# Tuning a nanobody against ComN

The target is competence protein ComN from Bacillaceae, possibly a single domain of it: MEKHPAEIYKDHLRPFLYSKLEEFKILGYDDVEHESLWSYLIHKKWKQKKELPLHELAGHILSVKIGDFMNYATVEAFKSSNWLESDEGQEALDELLR

The starting binder is a 116-residue nanobody: QVQLQESGGGLVQPGGSLRLSCAASGDVSSMLLTGWYRQSPGKQRELVATINWAMRSYHVYSVKGRFTISRENAKNAWYLQMNSLKPEDTGVYYCHAKLLNGRTSWGQGTQVTVSS

Predicted structure:
Amino acid sequence: MEKHPAEIYKDHLRPFLYSKLEEFKILGYDDVEHESLWSYLIHKKWKQKKELPLHELAGHILSVKIGDFMNYATVEAFKSSNWLESDEGQEALDELLR
Amino acid sequence: QVQLQESGGGLVQPGGSLRLSCAASGDVSSMLLTGWYRQSPGKQRELVATINWAMRSYHVYSVKGRFTISRENAKNAWYLQMNSLKPEDTGVYYCHAKLLNGRTSWGQGTQVTVSS
């Protein structure tokens, strides 16, 4: 399985990840796990697998908004069903993500 | 961790109404999705309606217009108002919470029977 280009920087990016998690805690979301935030970055924010320099990756992490992360988590919650492939599943996402 | 308790089920005639309530307790921060599933005898548990942290909701086609989900974040509670009930709505109704950390919690179920 091909690794995302940003994976080589994960250790260097860790302080920025923790800083974002502290921001989420201040906003009232104190049970967001490090791996959940990393998954959002890898699969959604950096979906294109474009090679970016470390400072751009750090800036992206610091710019994450709780609402965008929560929308990603909503999509992930539906992935274990065939609903994403159906008209009904797409309608559900449209209604929940609007 | 998070415990869910349903109430409001019962026996009702076709065309009648029921209101289900779910109360969450324990470690209840950051409930991403909250909702209701149901299970008829011999069938798999299926989604009925779900409502997210921002009060946006989805109802499956078979209940749209008849059932309404709502949520009170301050009380860690959500509700299912069921109107125009049909015999096909008979089943065990489970409240459901998907936490932001990926964990899922279920209630024990409340029986809804729609019969003349």
């Amino acid at each position: 399985m091909e690794k995302h280009p940003a994976e080589i920087y994960k250790d260097h990016l860790r302080p920025f990840l923790y800083s974002k998690l502290e921001e989420f805690k201040i906003l009232g979301y104190d049970d967001v796990e490090h791996e959940s935030l990393w998954s959002y970055l890898i699969h959604k924010k950096w979906k294109q697998k474009k090679e970016l320099p470390l400072h751009e990756l750090a800036g992206h992490i610091l710019s994450v908004k709780i609402g965008d992360f929560m929308n990603y988590a909503t999509v992930e919650a539906f992935k274990s069903s065939n609903w994403l492939e159906s008209d009904e599943g797409q309608e559900a996402l449209d209604e929940l993500l609007r | 961790q998070v415990q869910l308790q349903e109430s409001g089920g019962g026996l009702v005639q076709p065309g009648g109404s029921l209101r289900l309530s779910c109360a969450a307790s324990g470690d209840v921060s950051s409930m991403l999705l909250t909702g209701w599933y149901r299970q008829s005898p011999g069938k798999q548990r299926e989604l009925v309606a779900t409502i997210n942290w921002a009060m946006r909701s989805y109802h499956v086609y078979s209940v749209k217009g008849r059932f309404t989900i709502s949520r009170e974040n301050a009380k860690n509670a959500w509700y299912l108002q069921m109107n125009s009930l049909k015999p096909e709505d008979t089943g065990v109704y489970y409240c459901h919470a998907k936490l932001l950390n990926g964990r899922t919690s279920w209630g024990q179920g409340t029986q809804v029977t729609v019969s003349s």

The site spans an acidic target loop around Y29, D30 and D31, a helical surface bearing M70, A73 and F78, and a stretch from W83 to R98 that mixes hydrophobic residues with glutamates. Numbering runs sequentially along each chain, with no antibody scheme.

All structures here are computed, and so are the binding outcomes drawn from them; nothing is measured. Each variant is built on the template, the best design so far.

## 1. Does R56->P reduce the binder's predicted affinity?

Yes, it does. In CDR2, R56 rests against the target's L96 and R98 and hydrogen-bonds to the R98 backbone. Proline cannot donate that bond, which may explain the loss, though the variant has no reliable pose to confirm it.

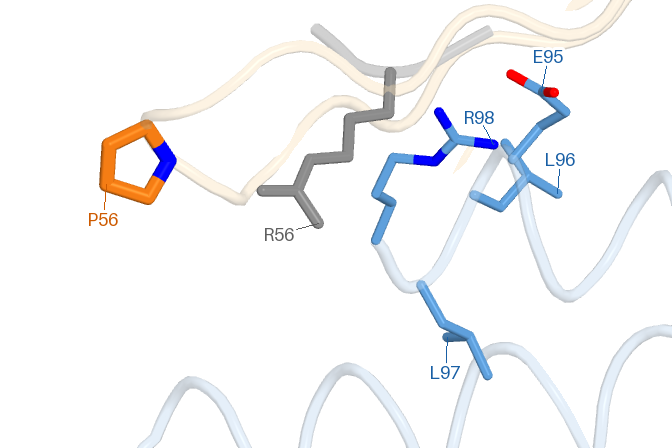
R56->P is overlaid on the template's pose, with the old side chain gray, the new one orange and target residues E95 to R98 blue. Here and below, any dashes link polar atoms that lie close in one sampled model; the text follows the consensus of the predictions, so the two can differ.

## 2. What happens to binding with L32->Y, L33->I, S57->P and Y58->H?

Predicted binding deteriorates. In the template, L32 and L33 cover hydrophobic target residues, Y58 hydrogen-bonds to the target's E88, and S57 is peripheral. The variant cannot be placed confidently, and no single mutation can be blamed.

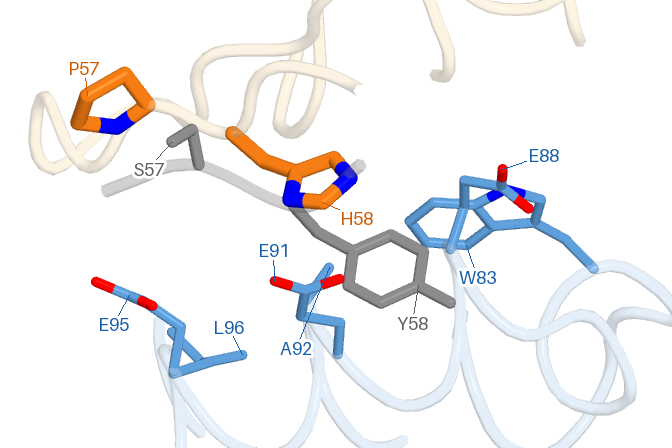
Y58->H and S57->P appear beside target residues W83, E88, E95 and L96.

## 3. Does the variant with S29->N, W53->S, M55->G and R56->S outperform the template?

No, it is predicted to underperform. M55 has no steady contact, but S29, W53 and R56 engage the target's D30, M70 and R98 respectively. Trading two large side chains for serines plausibly costs packing, although the new pose is uncertain.

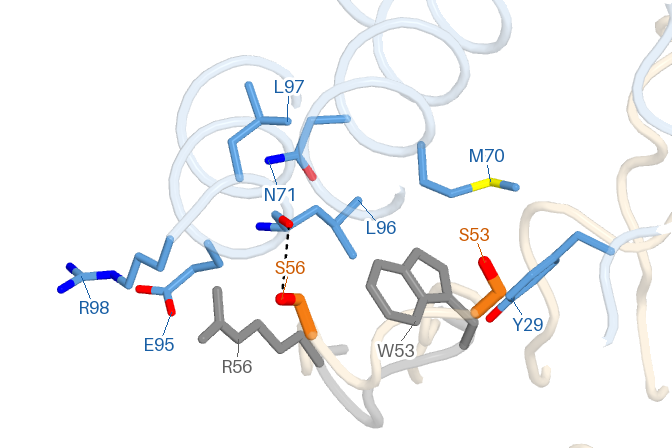
R56->S and W53->S are shown with target residues M70, N71, L96 and R98.

## 4. Do S30->D and N52->G weaken predicted binding?

No, they leave it about as is. S30 hydrogen-bonds to the target's D31, and N52 to its L96 backbone. With no dependable new pose, the contacts do not explain why replacing both is tolerated. The template stays.

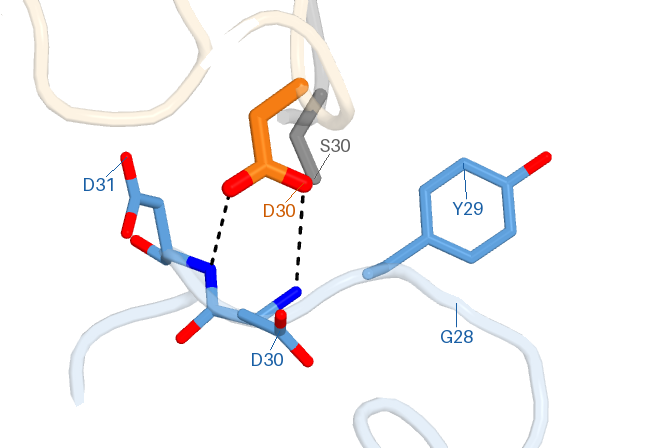
S30->D is shown by the target loop from G28 to D31.

## 5. How does binding respond to L32->P?

It is predicted to improve, and this variant becomes the template. Proline keeps leucine's contacts with the target's M70 and A73. Elsewhere, the binder's S30 and L33 gain packing against target Y29 and T74 respectively, and its W53 gains a hydrogen bond to target N71. Proline's rigid ring may shape CDR1 so that nearby residues fit better.

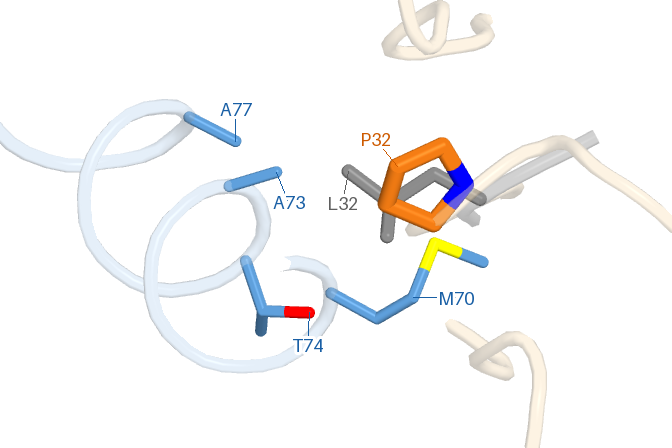
L32->P faces target residues M70, A73, T74 and A77.

## 6. Does combining P32->S, L33->A, S57->Q and N101->S beat the template?

No, predicted binding is far worse, with no trustworthy pose. P32 and L33 cover the target's M70, A73, T74, F78 and L96, while N101 meets its E33 and S57 contributes little. Serine and alanine probably leave that largely hydrophobic surface poorly covered.

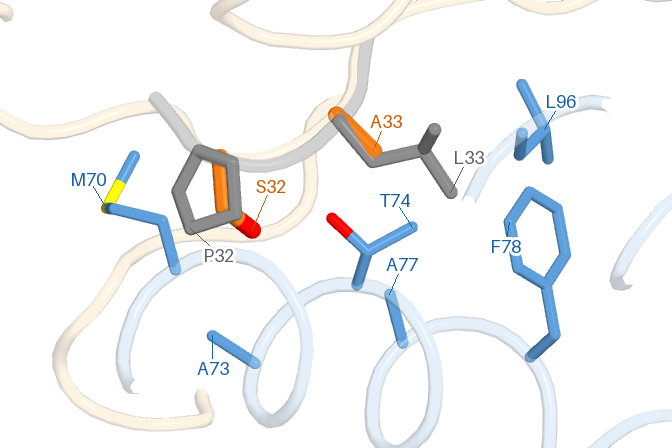
L33->A and P32->S appear with target residues M70, A73, F78 and L96.

## 7. Do L33->I, R56->W, Y58->M and N101->K lower predicted affinity?

Yes, sharply. All four positions touch the target in the template, where R56 and Y58 hydrogen-bond to its R98 backbone and E88. The pose is unresolved, but methionine cannot replace tyrosine's hydroxyl, one of several possible costs.

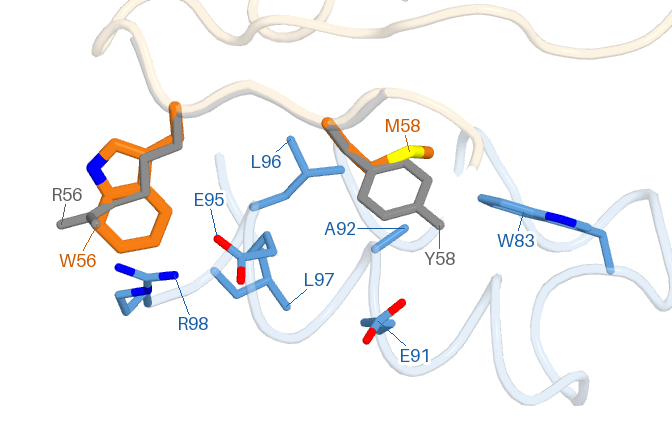
Y58->M and R56->W are overlaid on the template's pose near target residues W83, E95, L96 and R98.

## 8. What happens when the binder carries D27->K and G102->S?

Binding is expected to stay level, so neither is kept. Two glancing contacts become hydrogen bonds: K27 to the target's G28 backbone, and S102 to its S36. Such bonds may do little more than replace bonds to water.

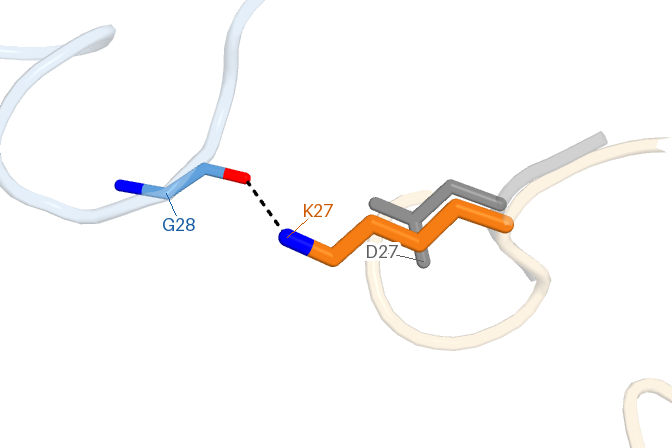
D27->K is shown next to the target's G28.

## 9. Is the variant with D27->I, S29->F, N52->H and L100->S an improvement?

No, it is predicted to bind far worse and has no convincing pose. D27 and S29 only graze the target, whereas N52 bonds to its L96 backbone and L100 nestles among its Y29, D31, V32, F69 and M70. A small, polar serine likely underfills that spot, though its effect is not isolated.

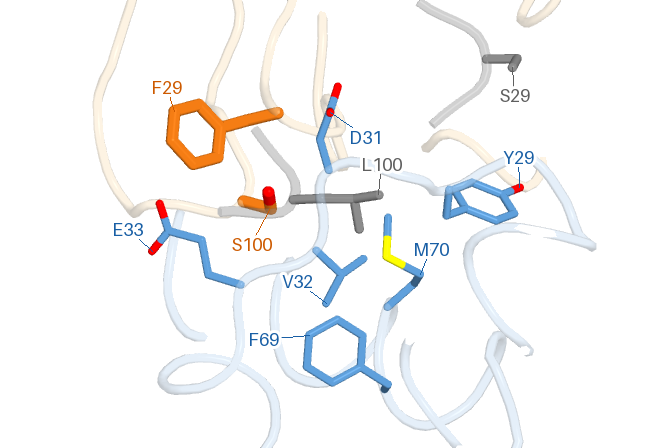
L100->S and S29->F appear with target residues Y29, V32, F69 and M70.

## 10. Do P32->K, R56->Y, Y58->V and L100->T reduce predicted affinity?

Yes, greatly. These mutations alter contacts in all three CDRs, including those with the target's M70, W83 and L96. Lost packing is a reasonable guess, but the variant's placement is too uncertain to tell.

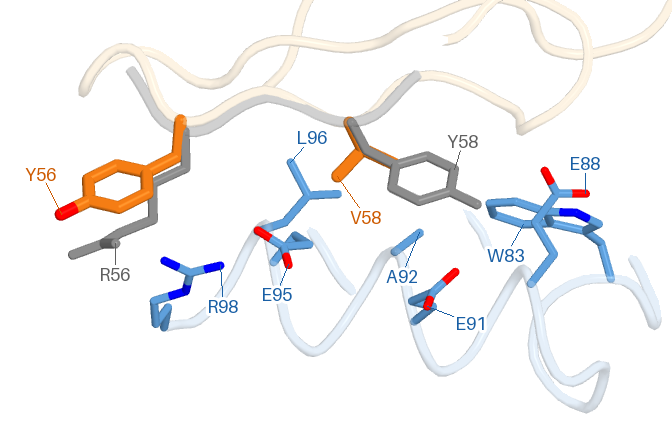
Y58->V and R56->Y are overlaid on the template's pose beside target residues W83, E88, L96 and R98.

## 11. What do P32->N and L100->I do to binding?

Predicted binding deteriorates badly, leaving no reliable pose. P32 and L100 both touch the target's M70. Asparagine is polar and lacks proline's rigidity, while isoleucine changes the branching, so either could disturb the fit.

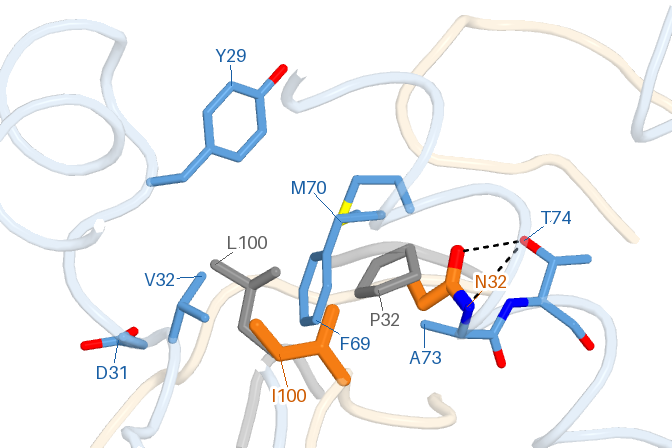
L100->I and P32->N are shown with target residues Y29, F69, M70 and A73.

## 12. Does the variant with S29->K, S30->N, Y58->W and L100->I outperform the template?

Yes, it is predicted to, and all four mutations carry forward. Where S29 only brushes the target, K29 lies along its G28 and Y29 and hydrogen-bonds to its L27 backbone. Position 30 shifts its contact from target Y29 to D31.

W58 keeps tyrosine's packing partners with a larger ring but loses the bond to target E88. I100 keeps leucine's partners, hinting that P32->N is the greater problem in variant 11. The gain cannot be assigned to one mutation.

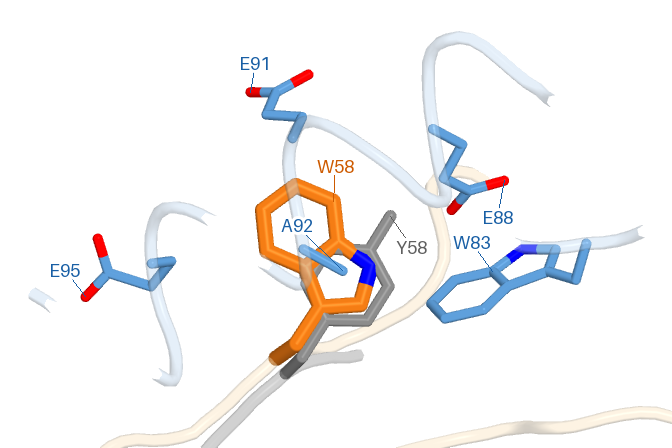
Y58->W sits among target residues W83, E88, E91, A92 and E95.

## 13. Does A54->S cost any predicted affinity?

No, it stays about the same. Neither side chain makes a lasting contact with the target, which probably explains the indifference. The template keeps alanine.

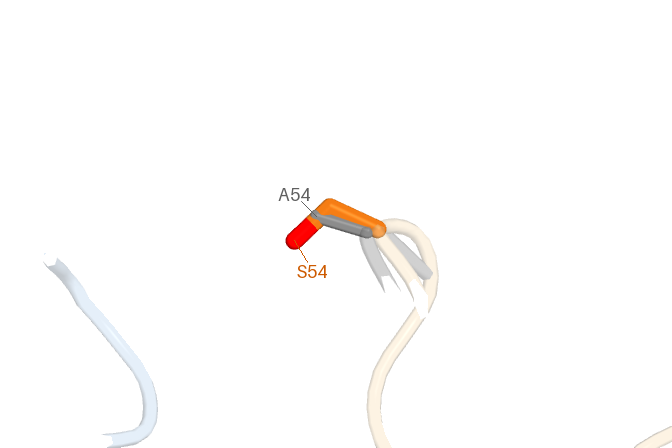
A54->S is shown with no target residue close enough to draw.

## 14. What happens to binding with N30->E?

It is predicted to fall steeply, and the pose becomes uncertain. N30 rests on the target's D31, so glutamate may be repelled by the acidic loop. Yet aspartate here is tolerated alongside N52->G in variant 4, suggesting that length or context matters as well as charge.

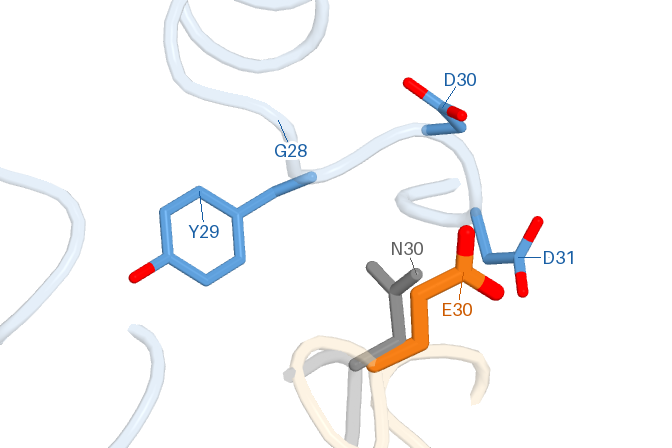
N30->E is overlaid on the template's pose by target residues G28 to D31.

## 15. Do K29->N, N52->F, R56->V and S57->P improve on the template?

No, computed binding is far worse. K29, N52 and R56 each hydrogen-bond to the target's backbone, at L27, L96 and R98. Phenylalanine and valine side chains cannot do this, and proline may distort CDR2, but there is no firm pose to check.

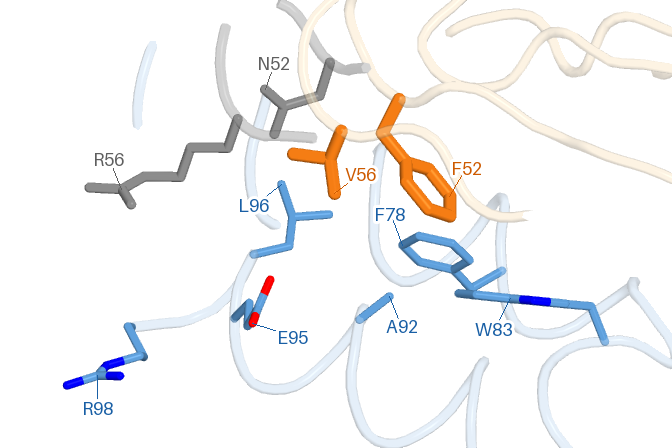
N52->F and R56->V appear with target residues F78, W83, L96 and R98.

## 16. Do W53->S and W58->Y weaken predicted binding?

Yes, severely. W53 covers the target's G67 and M70 and bonds to its N71, whereas serine hardly reaches M70. Y58 regains the bond to target E88 but loses touch with E95. The binder's N52 also loses packing on target L96, while its N30 gains a bond to target D30. Since tyrosine serves in earlier templates, W53->S seems the likelier cause.

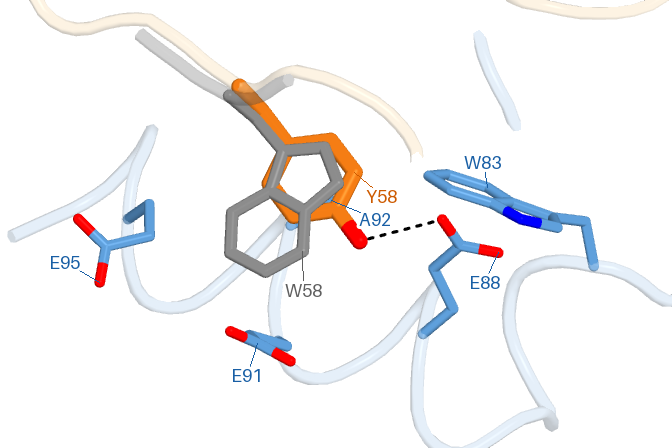
W58->Y is shown with target residues W83, E88, E91, A92 and E95.

## 17. How does binding change with P32->F?

Predicted binding drops a long way. Phenylalanine touches the target's A73 and T74 but gives up M70, and the binder's K29, N30 and N52 all lose packing. The bulky ring may push the surrounding interface out of position.

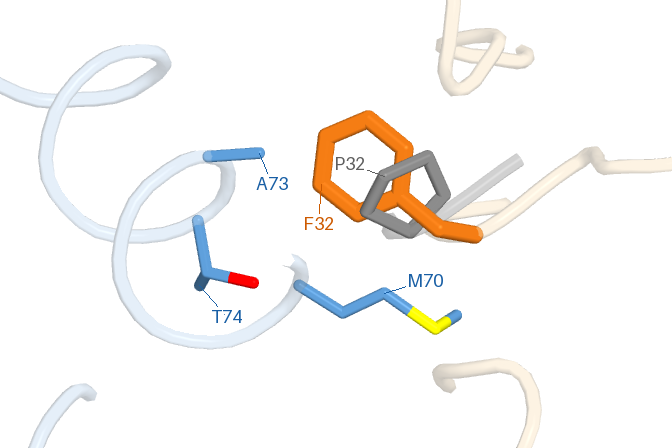
P32->F faces target residues M70, A73 and T74.

## 18. Does the variant with N52->T and K98->A outperform the template?

Yes, it is predicted to, and both mutations are kept. T52 still leans on the target's L96 without asparagine's backbone bond, and A98 largely withdraws from target A77.

Elsewhere, the binder's N30 gains a hydrogen bond to target D30, and its W58 gains one to E88 plus packing on L96, although its L33 loses target T74. The smaller side chains may let the binder settle differently, but their effects cannot be separated.

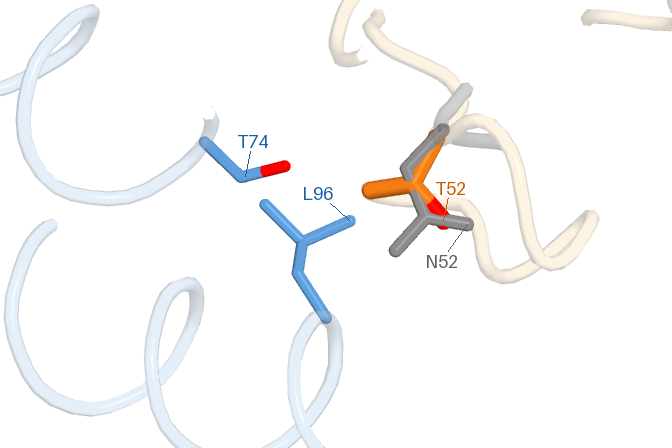
N52->T appears beside target residues T74 and L96.

## The resulting design

Variant 18 is the best overall, with far better predicted binding than the start. It carries S29->K, S30->N, L32->P, N52->T, Y58->W, K98->A and L100->I.

Its sequence is: QVQLQESGGGLVQPGGSLRLSCAASGDVKNMPLTGWYRQSPGKQRELVATITWAMRSWHVYSVKGRFTISRENAKNAWYLQMNSLKPEDTGVYYCHAALINGRTSWGQGTQVTVSS

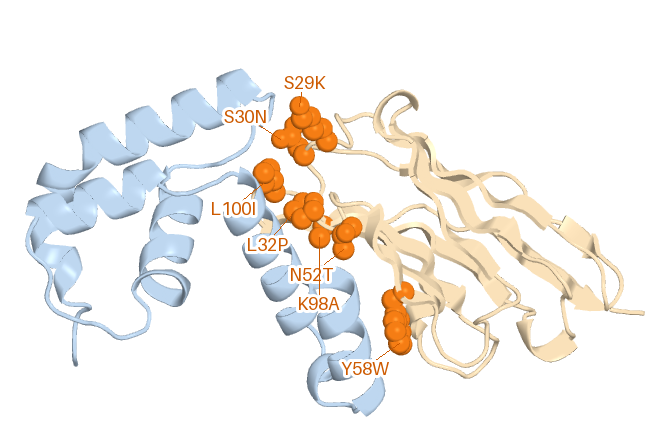
The final complex shows the target in pale blue and the binder in pale orange, with mutated side chains as orange spheres.

## What ComN wants from a binder

Around the target's M70, the predictions favor a compact proline at binder position 32, tryptophan at 53, and leucine or isoleucine at 100, with the binder's L33 covering target F78. Of the retained mutations, only the proline is shown to help on its own.

Along the target's W83 to R98 stretch, they favor a large aromatic at binder position 58, arginine at 56 to reach the backbone, and a small residue such as threonine at 52, paired here with alanine at 98. At the acidic loop, the best design uses lysine at 29 and neutral asparagine at 30.

The predictions argue against phenylalanine at 32, glutamate at 30 and proline at 56. Less directly, from combined mutations, they also disfavor small polar residues at 53 and 100.